The target is a type II toxin-antitoxin system RelE/ParE family toxin from Nitrospirota, and the binder is a nanobody, with residues in both numbered sequentially along the chain shown.

Target sequence: MGWEVWLYQSVRGDSPIEAFLDDLPIKARAKCIAYLEALEEHGFELPRSFIAKLRGNIWELRPEWAGTEYRLFYVAMVGRRFVVLHAITKKSQKVKAKDIELAEARHNEILERWHHETTPPIRPRTE

Starting nanobody, the first running best: EVQLVESGGGTVQPGGSLRLSCEVSGTDFGMYIMGWDRQAPGKQRELVATITMLGYKLYADSVKGRFAISRDKDKNTVYLEMNNLKPEDTAVYYCDVYMIPIDDGGFVESWGQGTQVTVSS

Computed backbone of the complex, before any changes:
């Protein structure tokens, strides 16, 4: 039973997550995409090495390549969709509060924009 | 045990074409990233192309528009079609597979012995 993965999109039509992925080395990008594909296929059934719940409704996806850890923060939304809200290269042992707060702010922004915007607040990751 | 069997290398003139194949056995193909690296004499191994388990394709800038990666899930085989070959494409080409083992959640990498591609000018 599958899920769709979508990305946060700003009012200007940009996705910071796409920009983050495009700046990664190709093999790191491939691993992040494979983790997003695994999320589409398995959702909450992924092992804890792939996903972890942070706080509230925010989850993290945990790709790694060559000793470098990445985090993609996401939320489940209606219609069997996961929406990726924020992405980082992890610099320390703990995810910083500012990154979780940004993901939460973007989630609230998506909800405020859901029915009232000409620019959609999310886009499919596979455009 | 994962096994990789590469084929399709050879010698061609500039502008020529080759198709590399890599058959993967001993694993479930659905949770893997597959791809091709190459290494020319005296140079570091570099990524050429990669394909994710759901078909997303990535290429090094040096081969975009000339090379095409694809896979056949029924045969557990990944292909690299190389067109408009140039002398700088001369290298040993290695098939790579990254696997997601259920029990540790990380990727496990396997790669083959390589196949020689020579573009003679």
């Amino acid at each position: 039973m599958g899920w769709e993965v979508w990305l946060y999109q700003s009012v200007r039509g940009d996705s910071p997550i796409e920009a983050f992925l495009d700046d990664l080395p190709i093999k790191a990008r491939a691993k992040c995409i494979a983790y997003l594909e695994a999320l589409e296929e398995h959702g909450f059934e992924l092992p804890r090495s792939f996903i972890a719940k942070l706080r509230g409704n925010i989850w993290e996806l945990r790709p790694e390549w060559a000793g470098t850890e990445y985090r993609l923060f996401y939320v489940a939304m209606v219609g069997r969709r996961f929406v990726v809200l924020h992405a980082i290269t992890k610099k320390s042992q703990k995810v910083k509060a500012k990154d979780i707060e940004l993901a939460e702010a973007r989630h609230n922004e998506i909800l405020e924009r859901w029915h009232h915007e000409t620019t959609p607040p999310i886009r499919p990751r596979t455009e | 045990e994962v096994q990789l069997v590469e084929s399709g290398g050879g010698t061609v003139q500039p502008g020529g074409s080759l198709r590399l194949s890599c058959e993967v056995s001993g694993t479930d193909f659905g949770m893997y990233i597959m791809g091709w690296d190459r290494q020319a004499p005296g140079k570091q191994r570099e990524l050429v192309a990669t394909i994710t388990m759901l078909g997303y394709k990535l290429y090094a800038d040096s081969v975009k528009g000339r090379f095409a990666i694809s896979r056949d899930k029924d045969k557990n085989t990944v292909y690299l079609e190389m067109n408009n070959l140039k002398p700088e494409d001369t290298a040993v080409y290695y098939c790579d597979v990254y696997m997601i083992p259920i029990d540790d959640g990380g990727f496990v990498e396997s790669w083959g012995q390589g196949t020689q591609v020579t573009v003679s000018s």

Nothing here was measured: the structures are computed models, and each effect on binding is a computational call that rests on how a structure prediction model scored the interface.

The first trial made the mutation p.Leu58Phe. Leu58 sits in the nanobody's CDR2, where it packed against Ile26, Arg29 and Ala30 on the target's helices. In terms of binding the target, p.Leu58Phe presumably makes the binder inferior to the running best, so Leu58 stayed. The model could not place the new ring with confidence. Phenylalanine is as greasy as leucine but larger and flatter, and the likely problem is that extra size.

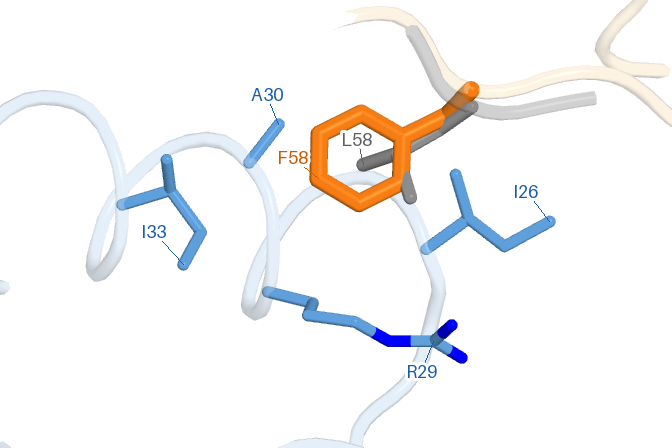
Close-up of p.Leu58Phe, with the old side chain in gray, the new one in orange and target residues Ile26, Arg29, Ala30 and Ile33 in blue. Dashes in these pictures mark polar contacts in a single prediction; some don't hold up in repeat predictions, and the text doesn't count them.

The second trial was p.Thr52Asn, also in CDR2. Thr52 did two jobs: it packed on the target's Ile33 and hydrogen-bonded to the target's Glu37. In the p.Thr52Asn variant, recognition of the target was predicted to be far poorer, and the running best was unchanged. No reliable position emerged for the asparagine. It can still form hydrogen bonds, but it lacks threonine's methyl group, which may be what Ile33 was missing.

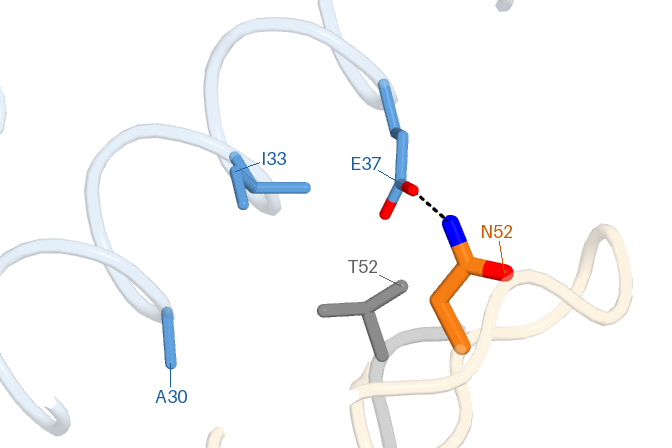
Close-up of p.Thr52Asn beside target residues Ala30, Ile33 and Glu37.

Next came p.Ile33Phe in CDR1. The binder's Ile33 packed on Ala30, Lys31 and Ala34, a stretch of target helix with small side chains and one long lysine. The verdict on p.Ile33Phe is essentially unchanged binding, as far as the model can tell, and the isoleucine was kept. The phenylalanine packed on the same three target residues. Both side chains are hydrophobic, which is probably what this spot asks for.

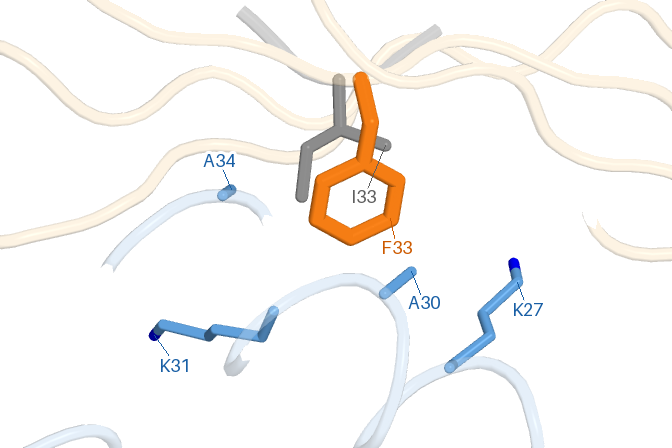
Close-up of p.Ile33Phe against target residues Lys27, Ala30, Lys31 and Ala34.

The fourth trial combined three mutations, p.Tyr56Leu/p.Leu58Ile/p.Phe107Tyr. In CDR2, Tyr56 packed on the target's Ile33, and Leu58 on Ile26, Arg29 and Ala30. In CDR3, Phe107 packed on Lys31. Together, p.Tyr56Leu/p.Leu58Ile/p.Phe107Tyr appears to impair binding to the target badly, by the model's reckoning, so none of the three was carried forward. All three new side chains were left without a trustworthy placement. Three packing residues changed at once, and the trial cannot say which of them mattered.

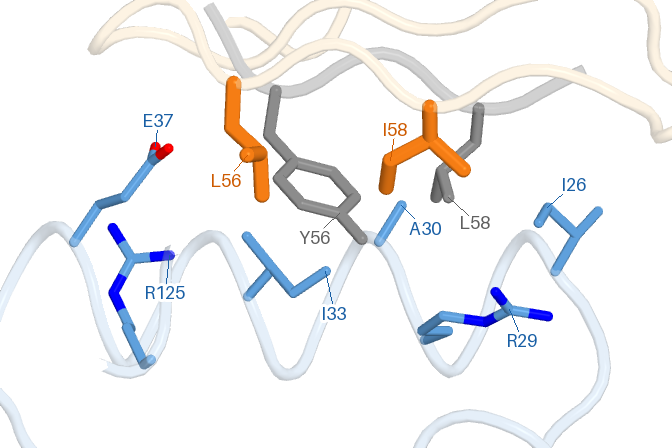
Close-up of p.Tyr56Leu and p.Leu58Ile, with target residues Ile26, Arg29, Ala30, Ile33, Glu37 and Arg125.

The fifth trial was p.Gly55Ile/p.Ile102Glu/p.Phe107Tyr. Gly55, in CDR2, only brushed the target's Glu37, and Ile102, in CDR3, made similarly slight contact with Pro47 in a target loop. Phe107 again packed on Lys31. Quick pass on p.Gly55Ile/p.Ile102Glu/p.Phe107Tyr: it seems to hurt predicted binding severely, and the running best held. The model gave no dependable position for any of the new side chains. A charged glutamate has little to offer a nonpolar proline, which may have contributed, but the three effects cannot be separated.

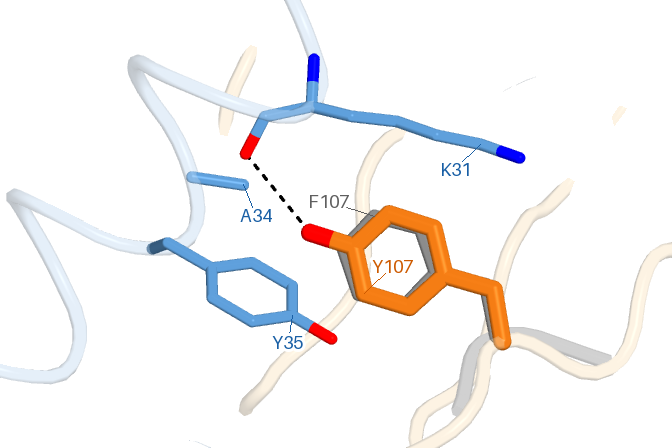
Close-up of p.Phe107Tyr near target residues Lys31, Ala34 and Tyr35.

The sixth trial turned to another CDR3 position with p.Tyr98Gln. Tyr98 hydrogen-bonded to the target's Lys27 and packed on its Lys31. In terms of binding the target, p.Tyr98Gln presumably makes the binder superior to the running best, and it became the new one. Gln98 gave up the contact with Lys27 and hydrogen-bonded to Lys31 instead. A compact, uncharged polar side chain may simply suit this lysine-rich spot better than a bulky ring does.

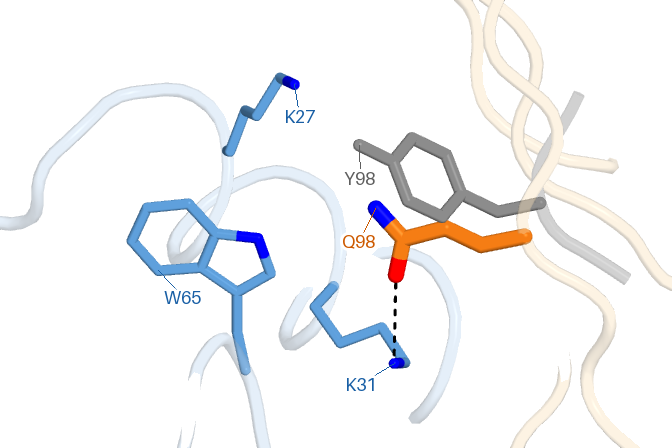
Close-up of p.Tyr98Gln with target residues Lys27, Lys31 and Trp65.

With Gln98 in place, the next trial was p.Ile33Trp/p.Gly55Arg. Ile33 still packed on the target's Ala30, Lys31 and Ala34, while Gly55 lay at the edge of Glu37. In the p.Ile33Trp/p.Gly55Arg variant, recognition of the target was predicted to be far poorer, and both residues reverted. Neither new side chain could be positioned with confidence. Tryptophan is larger than the phenylalanine tried earlier at position 33, so its bulk is a suspect, but the arginine arrived with it and could equally be to blame.

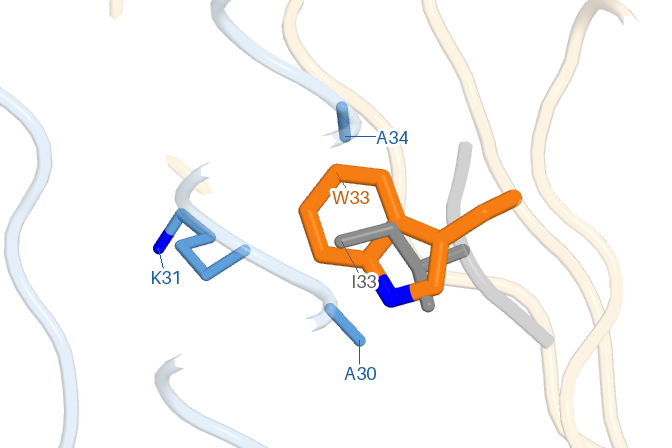
Close-up of p.Ile33Trp with target residues Ala30, Lys31 and Ala34.

The eighth trial paired p.Met53Arg in CDR2 with p.Gly106Arg in CDR3. Met53 held the target's Glu37 through a hydrogen bond from its own backbone, while Gly106 had no lasting contact with the target. The verdict on p.Met53Arg/p.Gly106Arg is improved binding, again as a prediction, and both mutations were carried forward. Arg53 kept the backbone hydrogen bond and added a salt bridge to Glu41, a good match of opposite charges. Arg106 still had no steady partner. The salt bridge is the obvious candidate for the gain, though the two mutations were never tested apart.

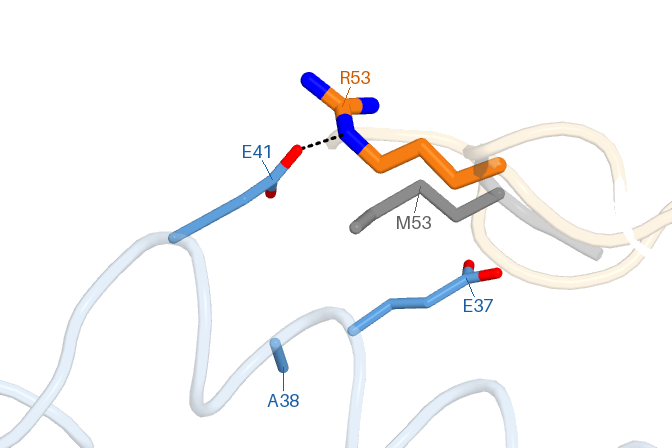
Close-up of p.Met53Arg facing target residues Glu37, Ala38 and Glu41.

The following trial was p.Leu54Gly/p.Ile100Leu/p.Pro101Asp. In CDR2, Leu54 made a backbone hydrogen bond to the target's Glu37 and also packed its side chain there. In CDR3, Ile100 packed on Phe50 in a target loop, and Pro101 had no stable contact. The combination p.Leu54Gly/p.Ile100Leu/p.Pro101Asp appears to improve predicted binding to the target by a large margin, and it became the running best. Gly54 kept the backbone hydrogen bond, Leu100 still packed on Phe50, and Asp101 touched nothing steadily. The binder's Tyr32 now packed on Glu37 as well. A greasy leucine is a poor partner for a charged glutamate, so losing it may have cost little, but the credit cannot be divided among the three.

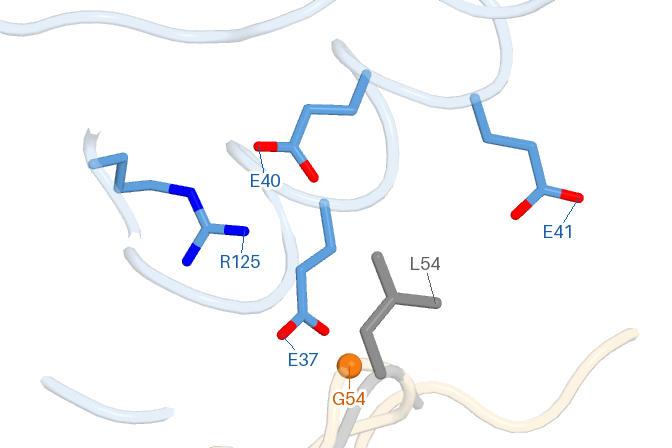
Close-up of p.Leu54Gly, with target residues Glu37, Glu40, Glu41 and Arg125.

The tenth trial was p.Tyr32Asn/p.Gln98Phe. In the new running best, Tyr32 in CDR1 packed on the target's Ala34, Glu37 and Ala38 and hydrogen-bonded to Glu41 and His42, while Gln98 hydrogen-bonded to Lys31. Quick pass on p.Tyr32Asn/p.Gln98Phe: it seems to hurt binding, according to the model, and neither change was kept. Asn32 only grazed Ala34 and Glu37. Phe98 packed on Lys31 and Trp65, and the binder's Asp96 formed a salt bridge with Lys27. Phenylalanine cannot replace glutamine's hydrogen bond, a possible reason, though the asparagine changed at the same time.

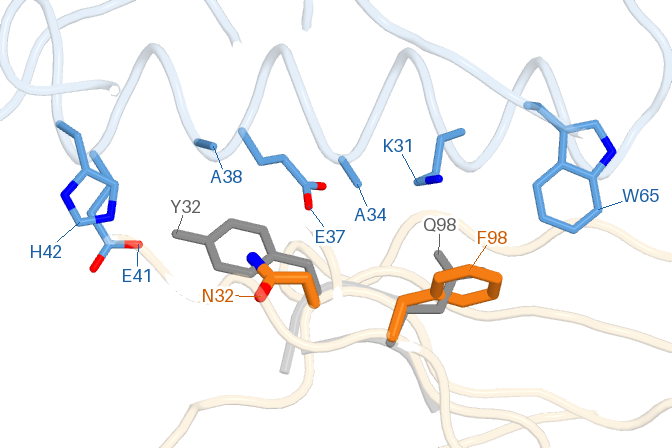
Close-up of p.Tyr32Asn and p.Gln98Phe, with target residues Lys31, Ala34, Glu37, Ala38, Glu41, His42 and Trp65.

The next trial was p.Phe29Ile/p.Tyr32Asn/p.Tyr56Ile. Phe29, in CDR1, had no steady contact with the target. Tyr32 had the broad set of contacts just described, and Tyr56 packed on the target's Arg29 and Ile33. In terms of binding the target, p.Phe29Ile/p.Tyr32Asn/p.Tyr56Ile presumably makes the binder far inferior to the running best, which stayed as it was. Asn32 lost its steady contacts, and Ile56 kept only Ile33. CDR3 shifted too: Phe107 no longer packed on Phe50, and Gly105 lost its backbone hydrogen bond to Ser49, while Asp103 and Asp104 gained backbone hydrogen bonds to that same serine and Ile102 packed on Phe50. With so much moving, the contacts alone do not identify a cause.

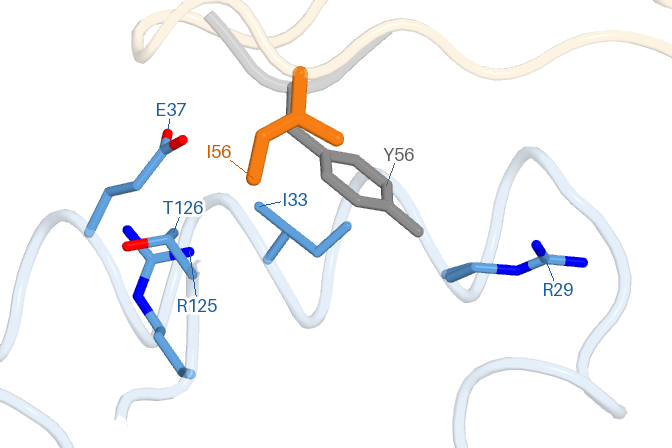
Close-up of p.Tyr56Ile near target residues Arg29, Ile33, Glu37, Arg125 and Thr126.

The twelfth trial, p.Phe29Ile/p.Gln98Phe, joined two mutations already seen in other company. Phe29 still had no firm target contact, and Gln98 still hydrogen-bonded to Lys31. In the p.Phe29Ile/p.Gln98Phe variant, recognition of the target was poorer in the model's estimate, and the running best stood. Phe98 again packed on Lys31 and Trp65, and Tyr32 lost its packing on Ala34. Once more a ring had replaced a polar partner for lysine, which may be part of the reason, but Ile29 could share the blame.

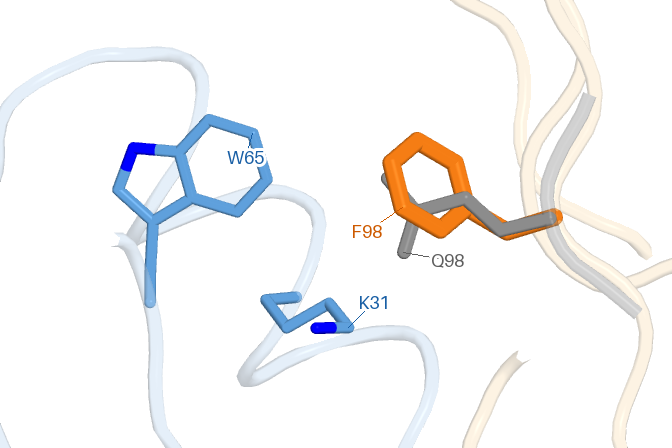
Close-up of p.Gln98Phe with target residues Lys31 and Trp65.

The next trial rewrote part of CDR2 with p.Thr52Val/p.Arg53Tyr/p.Gly54Thr. Thr52 packed on the target's Ile33 and hydrogen-bonded to Glu37. Arg53 had its backbone hydrogen bond to Glu37 and its salt bridge with Glu41, and Gly54 offered Glu37 its backbone alone. The verdict on p.Thr52Val/p.Arg53Tyr/p.Gly54Thr is strongly reduced binding, by prediction, and all three were dropped. Thr54 gained a side-chain hydrogen bond and packing on Glu37, and Met31 picked up packing on Glu37, Ala38 and Glu41. Tyr32, however, lost its packing on Ala34, Glu37 and Ala38. Valine cannot hydrogen-bond through its side chain and tyrosine carries no positive charge for Glu41, so the new contacts may not have repaid those losses.

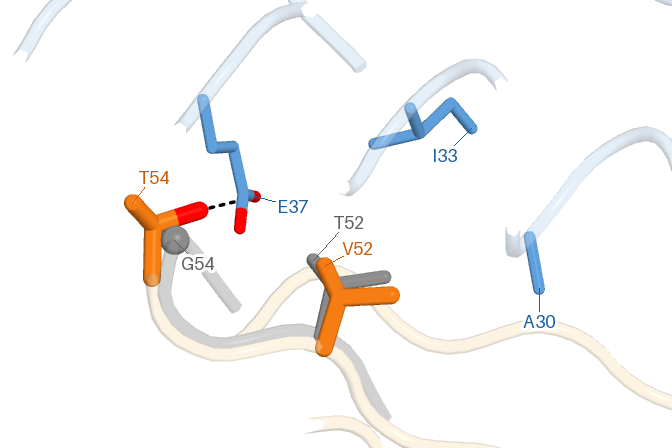
Close-up of p.Thr52Val and p.Gly54Thr around target residues Ala30, Ile33 and Glu37.

The fourteenth trial was p.Glu109Asp, near the end of CDR3, where Glu109 had no steady contact with the target. p.Glu109Asp appears to have no real effect on predicted binding to the target, and the glutamate was retained. Asp109 made no steady contact either. The mutation keeps the negative charge and shortens the side chain slightly, a small change at a position away from the target.

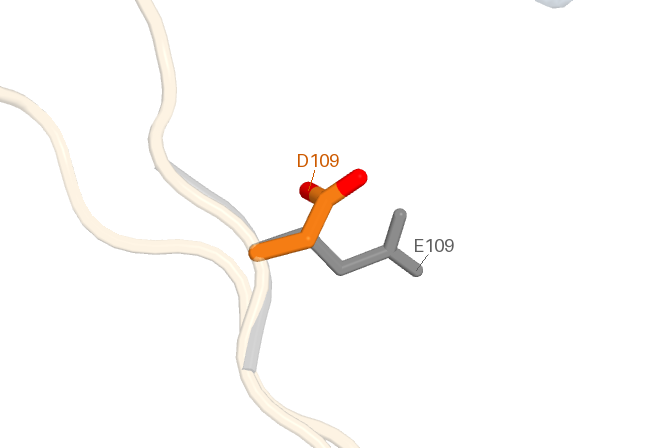
Close-up of p.Glu109Asp, where no target residue is close enough to be drawn.

Then p.Phe107Pro was tried alone. In the running best, Phe107 of CDR3 packed on four target residues: Lys31, Ala34, Tyr35 and Phe50. Quick pass on p.Phe107Pro: it seems to hurt binding greatly, if the model is right, and Phe107 remained. Pro107 had no steady contact, and Tyr32 lost its packing on Ala34 and Glu37 and its hydrogen bond to Glu41. Proline is too small to replace the broad aromatic ring, which probably explains much of the drop.

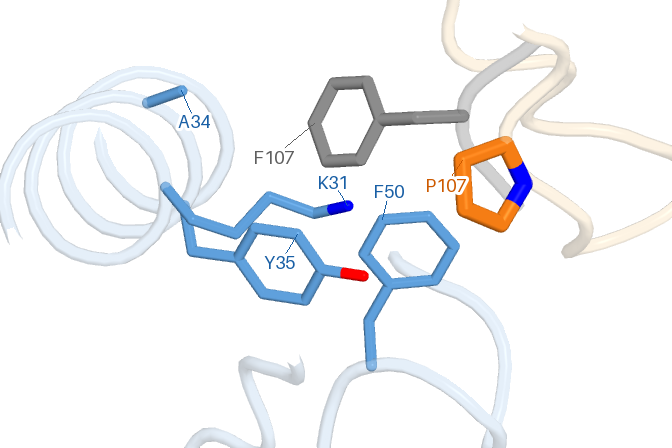
Close-up of p.Phe107Pro with target residues Lys31, Ala34, Tyr35 and Phe50.

The sixteenth trial was p.Tyr32Asn/p.Tyr56Ile, the earlier triple without the change at Phe29. Tyr32 packed on Ala34, Glu37 and Ala38 and hydrogen-bonded to Glu41 and His42, and Tyr56 packed on Arg29 and Ile33. In terms of binding the target, p.Tyr32Asn/p.Tyr56Ile presumably makes the binder on par with the running best, so the tyrosines stayed. Asn32 made only glancing contact with Ala34 and Glu37, and Ile56 kept its packing on Ile33. The contacts do not explain why so much could be lost at no predicted cost. The comparison does suggest that p.Phe29Ile was what sank the triple, perhaps by disturbing the loop from within.

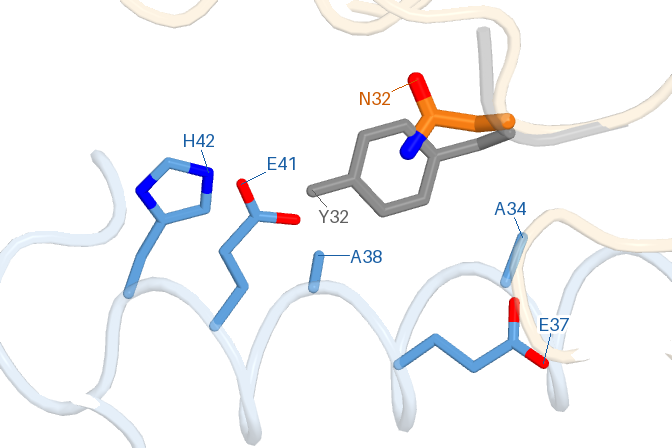
Close-up of p.Tyr32Asn with target residues Ala34, Glu37, Ala38, Glu41 and His42.

The seventeenth trial was p.Arg53Lys. Arg53 of CDR2 made its backbone hydrogen bond to Glu37 and its salt bridge to Glu41. In the p.Arg53Lys variant, recognition of the target was intact, or about equal by prediction, and the arginine was kept. Lys53 reproduced both contacts, which suggests that the positive charge matters more here than the exact side chain.

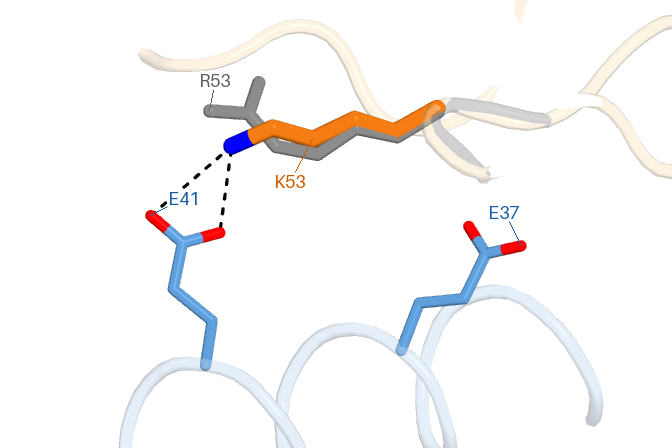
Close-up of p.Arg53Lys facing target residues Glu37 and Glu41.

That left the running best from the ninth trial as the overall best, predicted to be far better than the start. It carries p.Met53Arg, p.Leu54Gly, p.Tyr98Gln, p.Ile100Leu, p.Pro101Asp and p.Gly106Arg.

Final design: EVQLVESGGGTVQPGGSLRLSCEVSGTDFGMYIMGWDRQAPGKQRELVATITRGGYKLYADSVKGRFAISRDKDKNTVYLEMNNLKPEDTAVYYCDVQMLDIDDGRFVESWGQGTQVTVSS

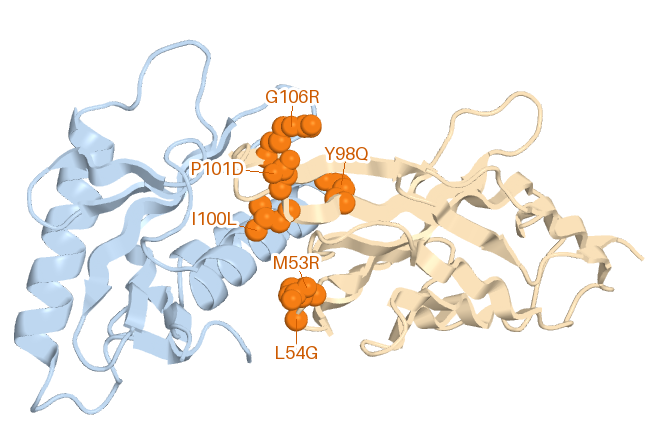
The whole final complex, with the target in pale blue, the nanobody in pale orange and the side chains that differ from the start as orange spheres.

What this target seems to want is a binder that matches a helical surface of mixed character. Opposite its acidic Glu37 and Glu41, the predictions favor a positive charge at position 53, arginine or lysine, and a threonine at 52 that can both hydrogen-bond to Glu37 and pack on Ile33. Glycine at 54 was part of the most successful combination, and its backbone is enough to hold Glu37. Near Lys31, glutamine at 98 did better than tyrosine, and phenylalanine there appeared only in weaker variants, always alongside another mutation.

The greasy contacts need the right size as well as the right character. Position 107 calls for a large aromatic side chain and should not be proline; tyrosine there remains unresolved. Leucine suits 58 better than phenylalanine, and 33 accepts isoleucine or phenylalanine, with tryptophan in doubt. Leucine at 100 keeps the packing on Phe50. Positions 32 and 56 look more forgiving, since both tyrosines could be replaced together. Phe29 is best left alone even though it has no steady contact with the target. Finally, contact counting can mislead: the rewritten CDR2 gained several contacts and was still predicted to bind far worse.